Interviewer: How does a small helical protein grip a surface crowded with arginines, next to a loop that offers both greasy side chains and polar backbone? That is the problem at this site on a ricin B lectin domain-containing protein from Mucorales.

The target sequence is: MAGFPVDSYFFIKSQKNGLVLDIDDGKTEPGANLIMYSQKEHDAEDNDNQLWRYDDGFLTNKKSGLVLDISGGDLKADKDIVQYGRKLTMTGNQRFGFRDGFIYARADPRLVLDIKGGEDAEGTKVLLYKRKESENENQQWIVEPLEE

The starting minibinder, 94 residues long, is: NKFVDKLDKEDILKFVKEDREVPKKLFIKNLKKLEKEGFSPEDYADVLDSIKIQHRELMRALDLMEKLAKEGKMKEVHAVLKQYLAETAKYRSQ

Predicted complex (target, then binder):
Amino acid sequence: MAGFPVDSYFFIKSQKNGLVLDIDDGKTEPGANLIMYSQKEHDAEDNDNQLWRYDDGFLTNKKSGLVLDISGGDLKADKDIVQYGRKLTMTGNQRFGFRDGFIYARADPRLVLDIKGGEDAEGTKVLLYKRKESENENQQWIVEPLEE
Amino acid sequence: NKFVDKLDKEDILKFVKEDREVPKKLFIKNLKKLEKEGFSPEDYADVLDSIKIQHRELMRALDLMEKLAKEGKMKEVHAVLKQYLAETAKYRSQ
Repeated sequence: MAGFPVDSYFFIKSQKNGLVLDIDDGKTEPGANLIMYSQKEHDAEDNDNQLWRYDDGFLTNKKSGLVLDISGGDLKADKDIVQYGRKLTMTGNQRFGFRDGFIYARADPRLVLDIKGGEDAEGTKVLLYKRKESENENQQWIVEPLEE
Repeated sequence: NKFVDKLDKEDILKFVKEDREVPKKLFIKNLKKLEKEGFSPEDYADVLDSIKIQHRELMRALDLMEKLAKEGKMKEVHAVLKQYLAETAKYRSQ
């Protein structure tokens, strides 16, 4: 069964390298990039830019209260993923699912979150890309609930 | 910054009244496209739900533009209209 945990915050870890989804530099403004970064400890006071909650397709960042957003609104490959204010309408570019290790755009599940270039460096952007059926570790994720 | 930004309250109210068929026809078009694309059952369910959400949200966008225009909030109206036109563009080019 597909799905994110309910009623809890979680880290989202790359199966490729163990880095986690992170809002760049802990920014709280709209347009800040989604990147890969070293995971902070579960009890760290400053880990909230790496924590997410899921509701009805929206992935909300704990620090900013903003949701993941496919930049520019078009569901196409190579689009940057940013945080943005949850829109009142036309939210198709802000709704994601999790199935078979992929985090995918619900409006077009052939498009998934992808570590740009398959790079292992901290700060590497995450973008929207075509789902790969093999050699796809840079598109594979593990959800790790926050331990209190 | 565009032709949209010049539309006044009465232009918007007329547009909203006249454009309600577009989301309905886009909904039908997208359902027909979904039938052709060969998604797995789980992917099909997600895309179908997304098409239903899109239809509902386009109708809400028309309602929102009407409300904001009546309140004189024209910058907000124009922002919504630009997104609405982008979302419905493929239907209009046919």

Designer: All structures and binding effects here are computed, not measured in a laboratory. The binder's helix 3 lies along the site, with acidic residues facing target R95, R99, R106 and R131. Its far end and helix 4 meet the target loop around M90.

Interviewer: The first step is I53D/E57Y, both in helix 3. What happens?

Designer: Predicted binding is greatly reduced. Binder I53 rests against target R95, while binder E57 forms a salt bridge with that arginine and hydrogen bonds to target T91 and the loop backbone. Tyrosine lacks the charge for that arrangement, but the variant has no reliable placement, so either replacement could be responsible.

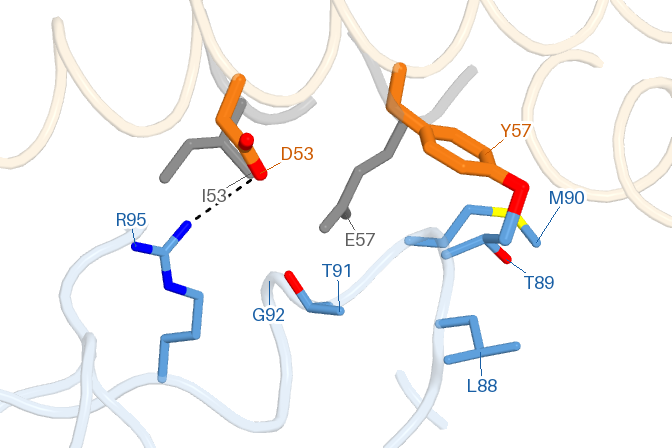
I53D/E57Y near target T89, M90, T91 and R95, with old side chains gray, new ones orange and target residues blue. Only one of the repeated predictions is pictured each time, with dashes for its possible hydrogen bonds; the text goes by what most predictions agree on, which may be fewer bonds.

Interviewer: What about E18K/D63N, in helices 2 and 3?

Designer: Predicted affinity increases, and this becomes the working design. Neither position touches the target consistently, before or after. Elsewhere, binder Q54, L58 and A61 gain contact with target M90, T89 and L88, respectively, while a few contacts lapse, including binder D46's salt bridge to target R106. The contacts don't explain how these replacements help.

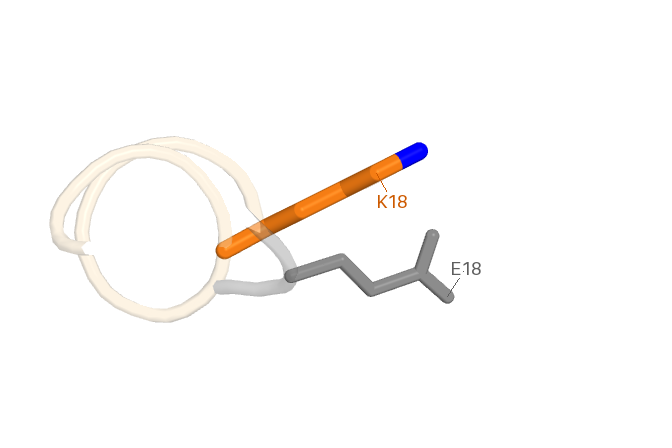
E18K, with no target residue close enough to draw.

Interviewer: And E42R/E57P, both in helix 3?

Designer: That pair is expected to hurt badly, and no trustworthy pose emerges. Arginine at binder position 42 would put a positive charge where glutamate pairs with target R99. Proline removes binder E57's carboxylate and tends to disrupt helices. Either could account for the loss.

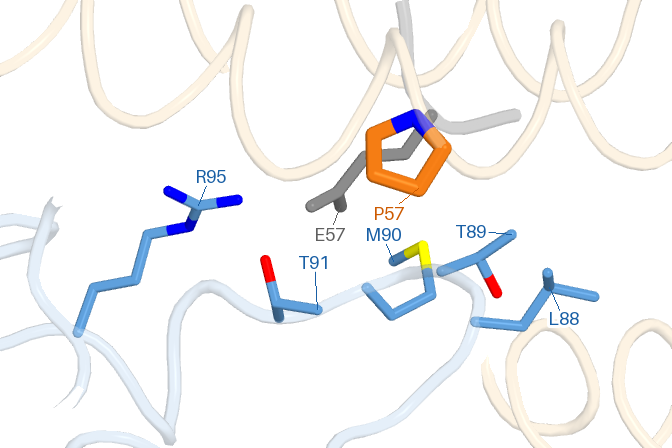
E57P laid onto the earlier design's pose, near target T89, M90, T91 and R95.

Interviewer: How does E57S/Y91M fare, spanning helices 3 and 4?

Designer: Predicted affinity decreases sharply. The serine touches target T89 but loses glutamate's hydrogen bonds and its salt bridge to target R95, probably because it is short and neutral. Binder M91 also gives up the tyrosine's contact with target M90, so both positions lose something.

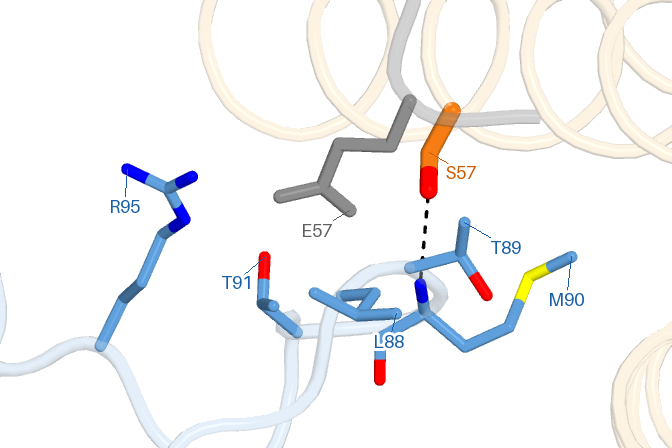
E57S beside target T89, M90, T91 and R95.

Interviewer: What does V4S/Q54S do, in helices 1 and 3?

Designer: It is expected to reduce affinity substantially. Binder position 4 stays clear of the target, while serine at 54 no longer reaches target M90. The pose shifts, and binder L58 and A61 lose their contacts with target T89 and L88. Side-chain length at 54 may matter, though V4S could also disturb the fold.

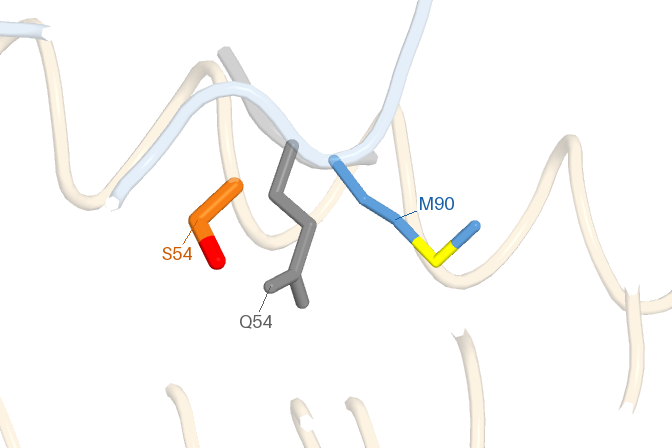
Q54S next to target M90.

Interviewer: Take E57Y/L58A, neighbors in helix 3.

Designer: Predicted binding is reduced. The tyrosine finds new partners, hydrogen bonding to target D56 and R86 and leaning against target F58 and T91. However, the salt bridge to target R95 and the bonds to the loop backbone disappear. The smaller binder A58 keeps target T89 but loses M90. The new contacts apparently don't repay these losses.

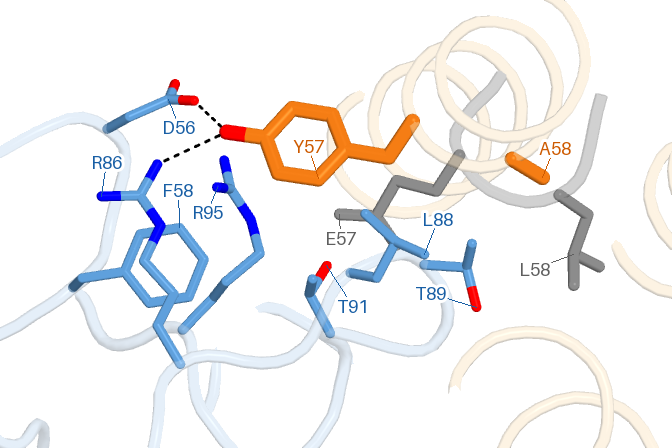
E57Y/L58A among target D56, F58, R86, T89, T91 and R95.

Interviewer: What follows from E57V/E87T, in helices 3 and 4?

Designer: A large drop in predicted affinity, with no dependable pose. In the working design, binder E87 lies against target K87 and L88, hydrogen bonding to the backbone of L88 and T89 and to T89's side chain. Both glutamates thus hold the same loop, and short, branched, neutral residues probably cannot stand in for them.

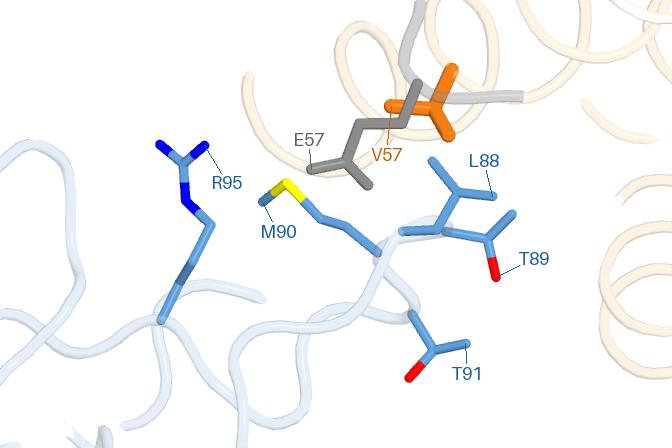
E57V near target T89, M90, T91 and R95.

Interviewer: And E87W/Y91V, both in helix 4?

Designer: This step is expected to hurt. Tryptophan settles against target M90 and G92 but makes none of glutamate's hydrogen bonds, and the valine loses tyrosine's contact with target M90. Binder Q54, L58 and A61 also lose their loop contacts. Added nonpolar bulk seems a poor trade for the polar attachment.

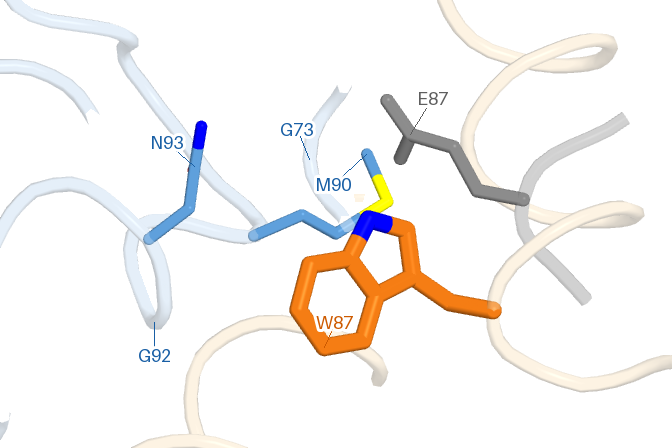
E87W near target M90, G92 and N93, with the old binder laid onto the new pose.

Interviewer: Where does D43W/Y84Q lead, in helices 3 and 4?

Designer: To greatly reduced predicted binding. Binder D43 pairs with target R99 and R131 and sits against P109, whereas binder Y84 only grazes target T89. Tryptophan might crowd the site, or losing the tyrosine might unsettle the binder. The variant's position is too uncertain to tell.

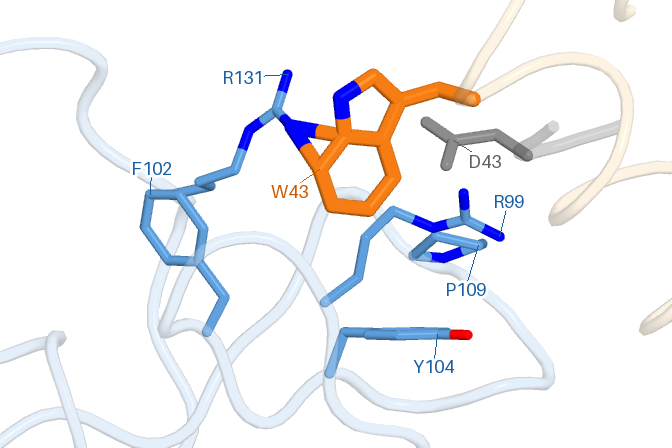
D43W among target R99, Y104, P109 and R131.

Interviewer: What about D49E/A86H, also in helices 3 and 4?

Designer: Predicted affinity decreases. Binder D49 forms a salt bridge with target R106, which the longer glutamate merely brushes, although binder D46 picks up that pairing. Histidine adds a hydrogen bond to target D74 where alanine has no lasting contact, but binder E42 loses its salt bridge to target R99. Keeping a charge need not preserve its geometry.

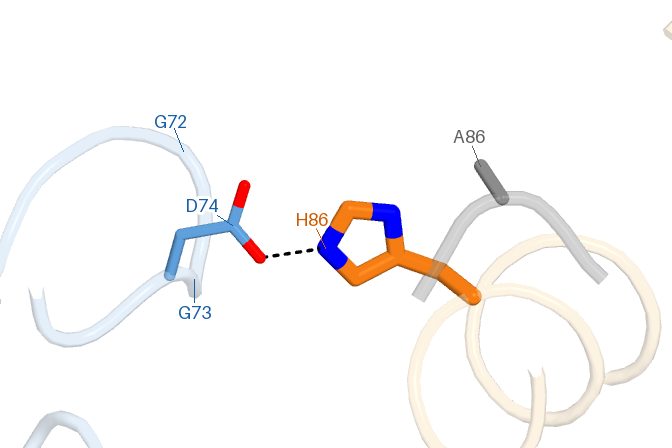
A86H near target G72, G73 and D74, with the old binder laid onto the new pose.

Interviewer: How does Q54E/Y91L do, in helices 3 and 4?

Designer: It is expected to enhance affinity, and joins E18K/D63N in the working design. Both positions touch target M90 before and after, and binder K90 gains a hydrogen bond to the backbone of target G72. Leucine may fit the methionine more neatly, and glutamate keeps glutamine's length while adding negative charge near a basic surface. Neither can be credited alone.

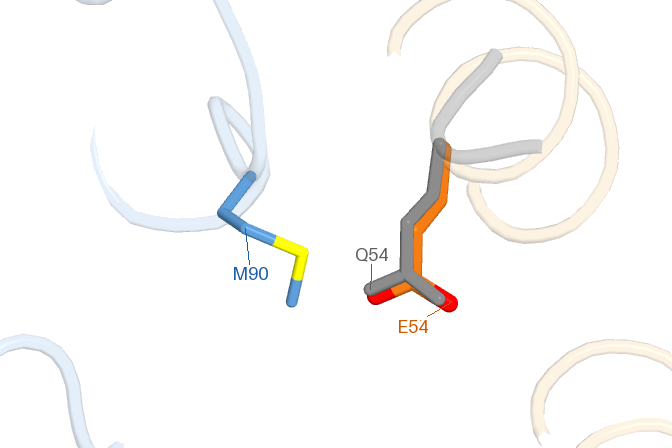
Q54E beside target M90.

Interviewer: Consider D43E/E87W, in helices 3 and 4.

Designer: Predicted binding is severely reduced. Binder E43 keeps target R131 and P109 but loses the salt bridge to R99. Tryptophan again trades the loop hydrogen bonds for contact with target M90 and G92, while binder L26, L58 and A61 lose their loop contacts. The recurring pattern casts suspicion on E87W.

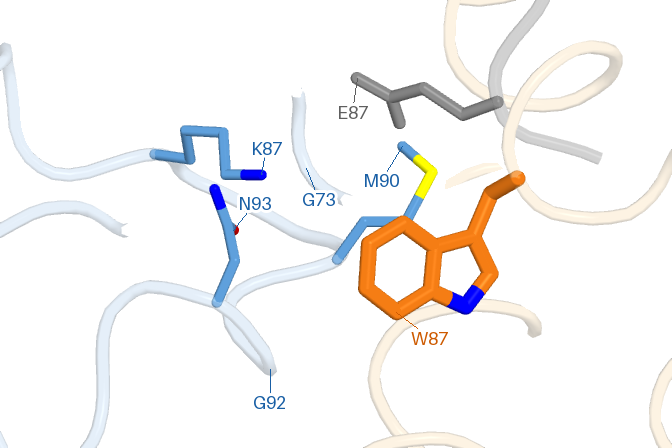
E87W near target K87, M90 and G92, with the old binder laid onto the new pose.

Interviewer: What is the effect of A61E/K90Y, in those same helices?

Designer: Predicted affinity decreases steeply. Binder K90 has a salt bridge to target D74 as well as its bond to G72, and tyrosine keeps neither. Binder E61 retains alanine's contact with target L88 and adds T89, but places a charge beside a leucine, which may be costly. Binder R60's new hydrogen bond to the target L88 backbone apparently doesn't compensate.

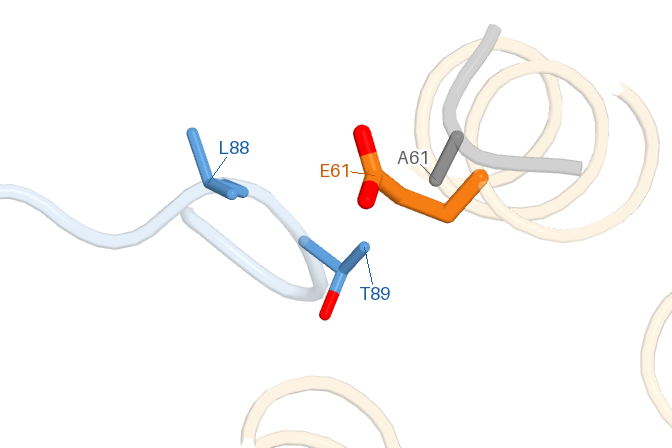
A61E against target L88 and T89.

Interviewer: And E37S/D43S, in a loop and helix 3?

Designer: Predicted binding is essentially unchanged, so the working design stays. Binder position 37 loses its salt bridge to target R110, and 43 loses those to target R99 and R131. Binder S43 still touches target P109, now joined by binder F39. These charge pairs may contribute little because water competes for them. That also suggests lost charge at 43 doesn't explain the drops predicted with D43W or D43E.

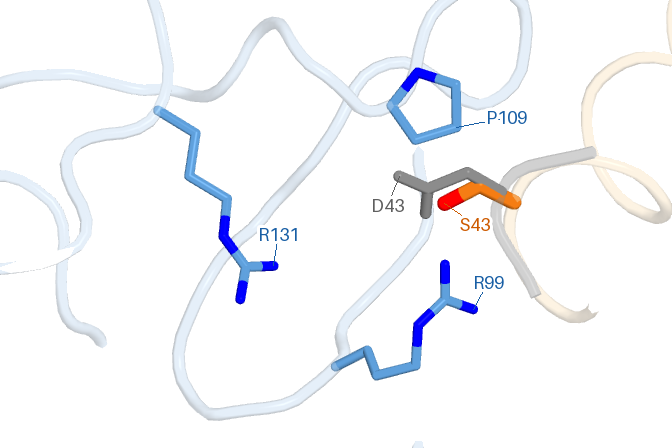
D43S near target R99, P109 and R131.

Interviewer: What comes of K18E/A79K, in helices 2 and 4?

Designer: Predicted affinity stays about level, and the pair is not kept. Neither position has a persistent target contact in either form. Since restoring binder E18 costs nothing evident, D63N may be behind the earlier gain, although A79K could mask an effect.

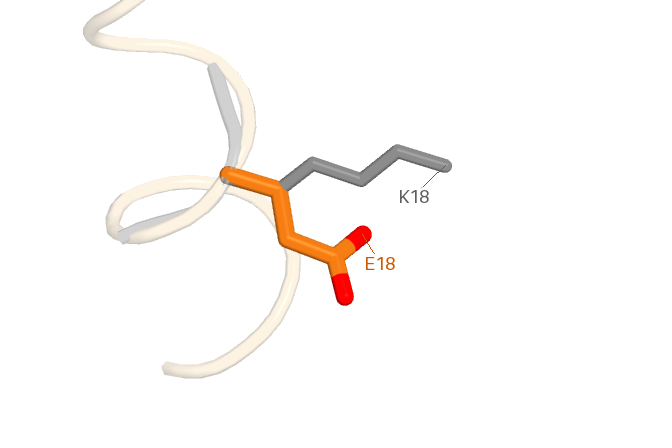
K18E, with no target residue near enough to show.

Interviewer: How about D46W/V47E, adjacent in helix 3?

Designer: It is expected to hurt greatly, and the binder finds no convincing placement. Binder D46 pairs with target R99 and hydrogen bonds to Y104, while binder V47 rests on target P109. Swapping a small acid for a bulky ring, and a nonpolar contact for a charge, plausibly mismatches both spots.

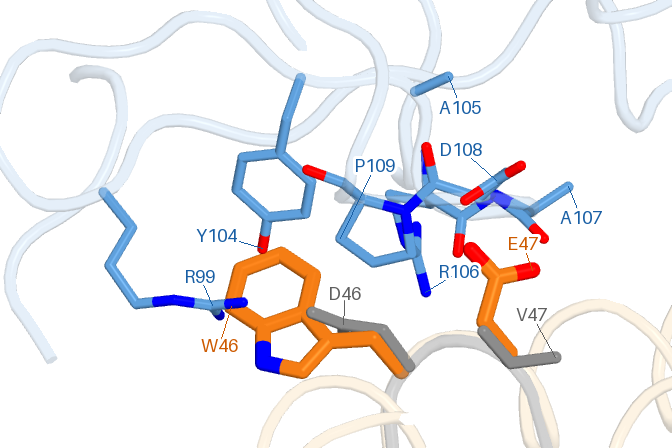
D46W/V47E laid onto the earlier design's pose, near target R99, Y104, R106 and P109.

Interviewer: Which design is best overall?

Designer: The one carrying E18K/Q54E/D63N/Y91L. Its predicted binding is greatly improved over the start, and its interface is modelled with confidence.

Its sequence is: NKFVDKLDKEDILKFVKKDREVPKKLFIKNLKKLEKEGFSPEDYADVLDSIKIEHRELMRALNLMEKLAKEGKMKEVHAVLKQYLAETAKLRSQ

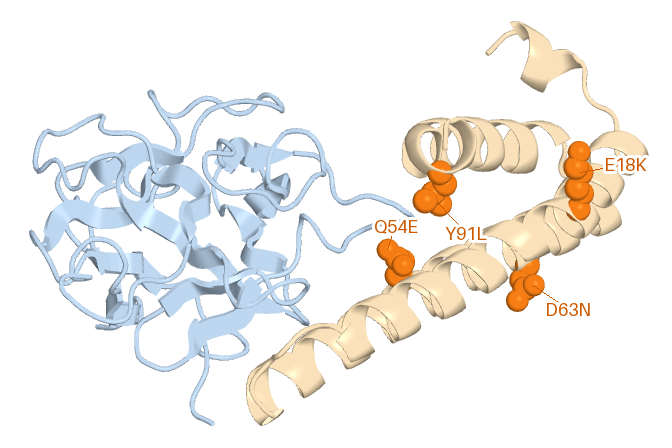
The whole final complex, with the target pale blue, the binder pale orange and side chains that differ from the start as orange spheres.

Interviewer: So what does this target want from a binder?

Designer: The predictions favor glutamates at binder positions 57 and 87, long enough to hydrogen bond with the target loop from L88 to T91, with E57 also pairing with target R95. Every variant replacing either fares worse, though always alongside another replacement.

Around target M90, they favor side chains that maintain contact, such as binder E54, L58 and L91. Binder A61 offers a small nonpolar surface to target L88, and binder K90 a positive charge to target D74. Along the basic stretch, the favored design keeps binder E42 and D46 at target R99, D49 at target R106, and nonpolar V47 and I53 against target P109 and R95. The acids at binder positions 37 and 43 appear dispensable.

The predictions argue against bulky aromatics in place of these charged residues, against new charges at the nonpolar contacts at binder positions 47 and 61, and against shortening side chains until they no longer reach the target loop.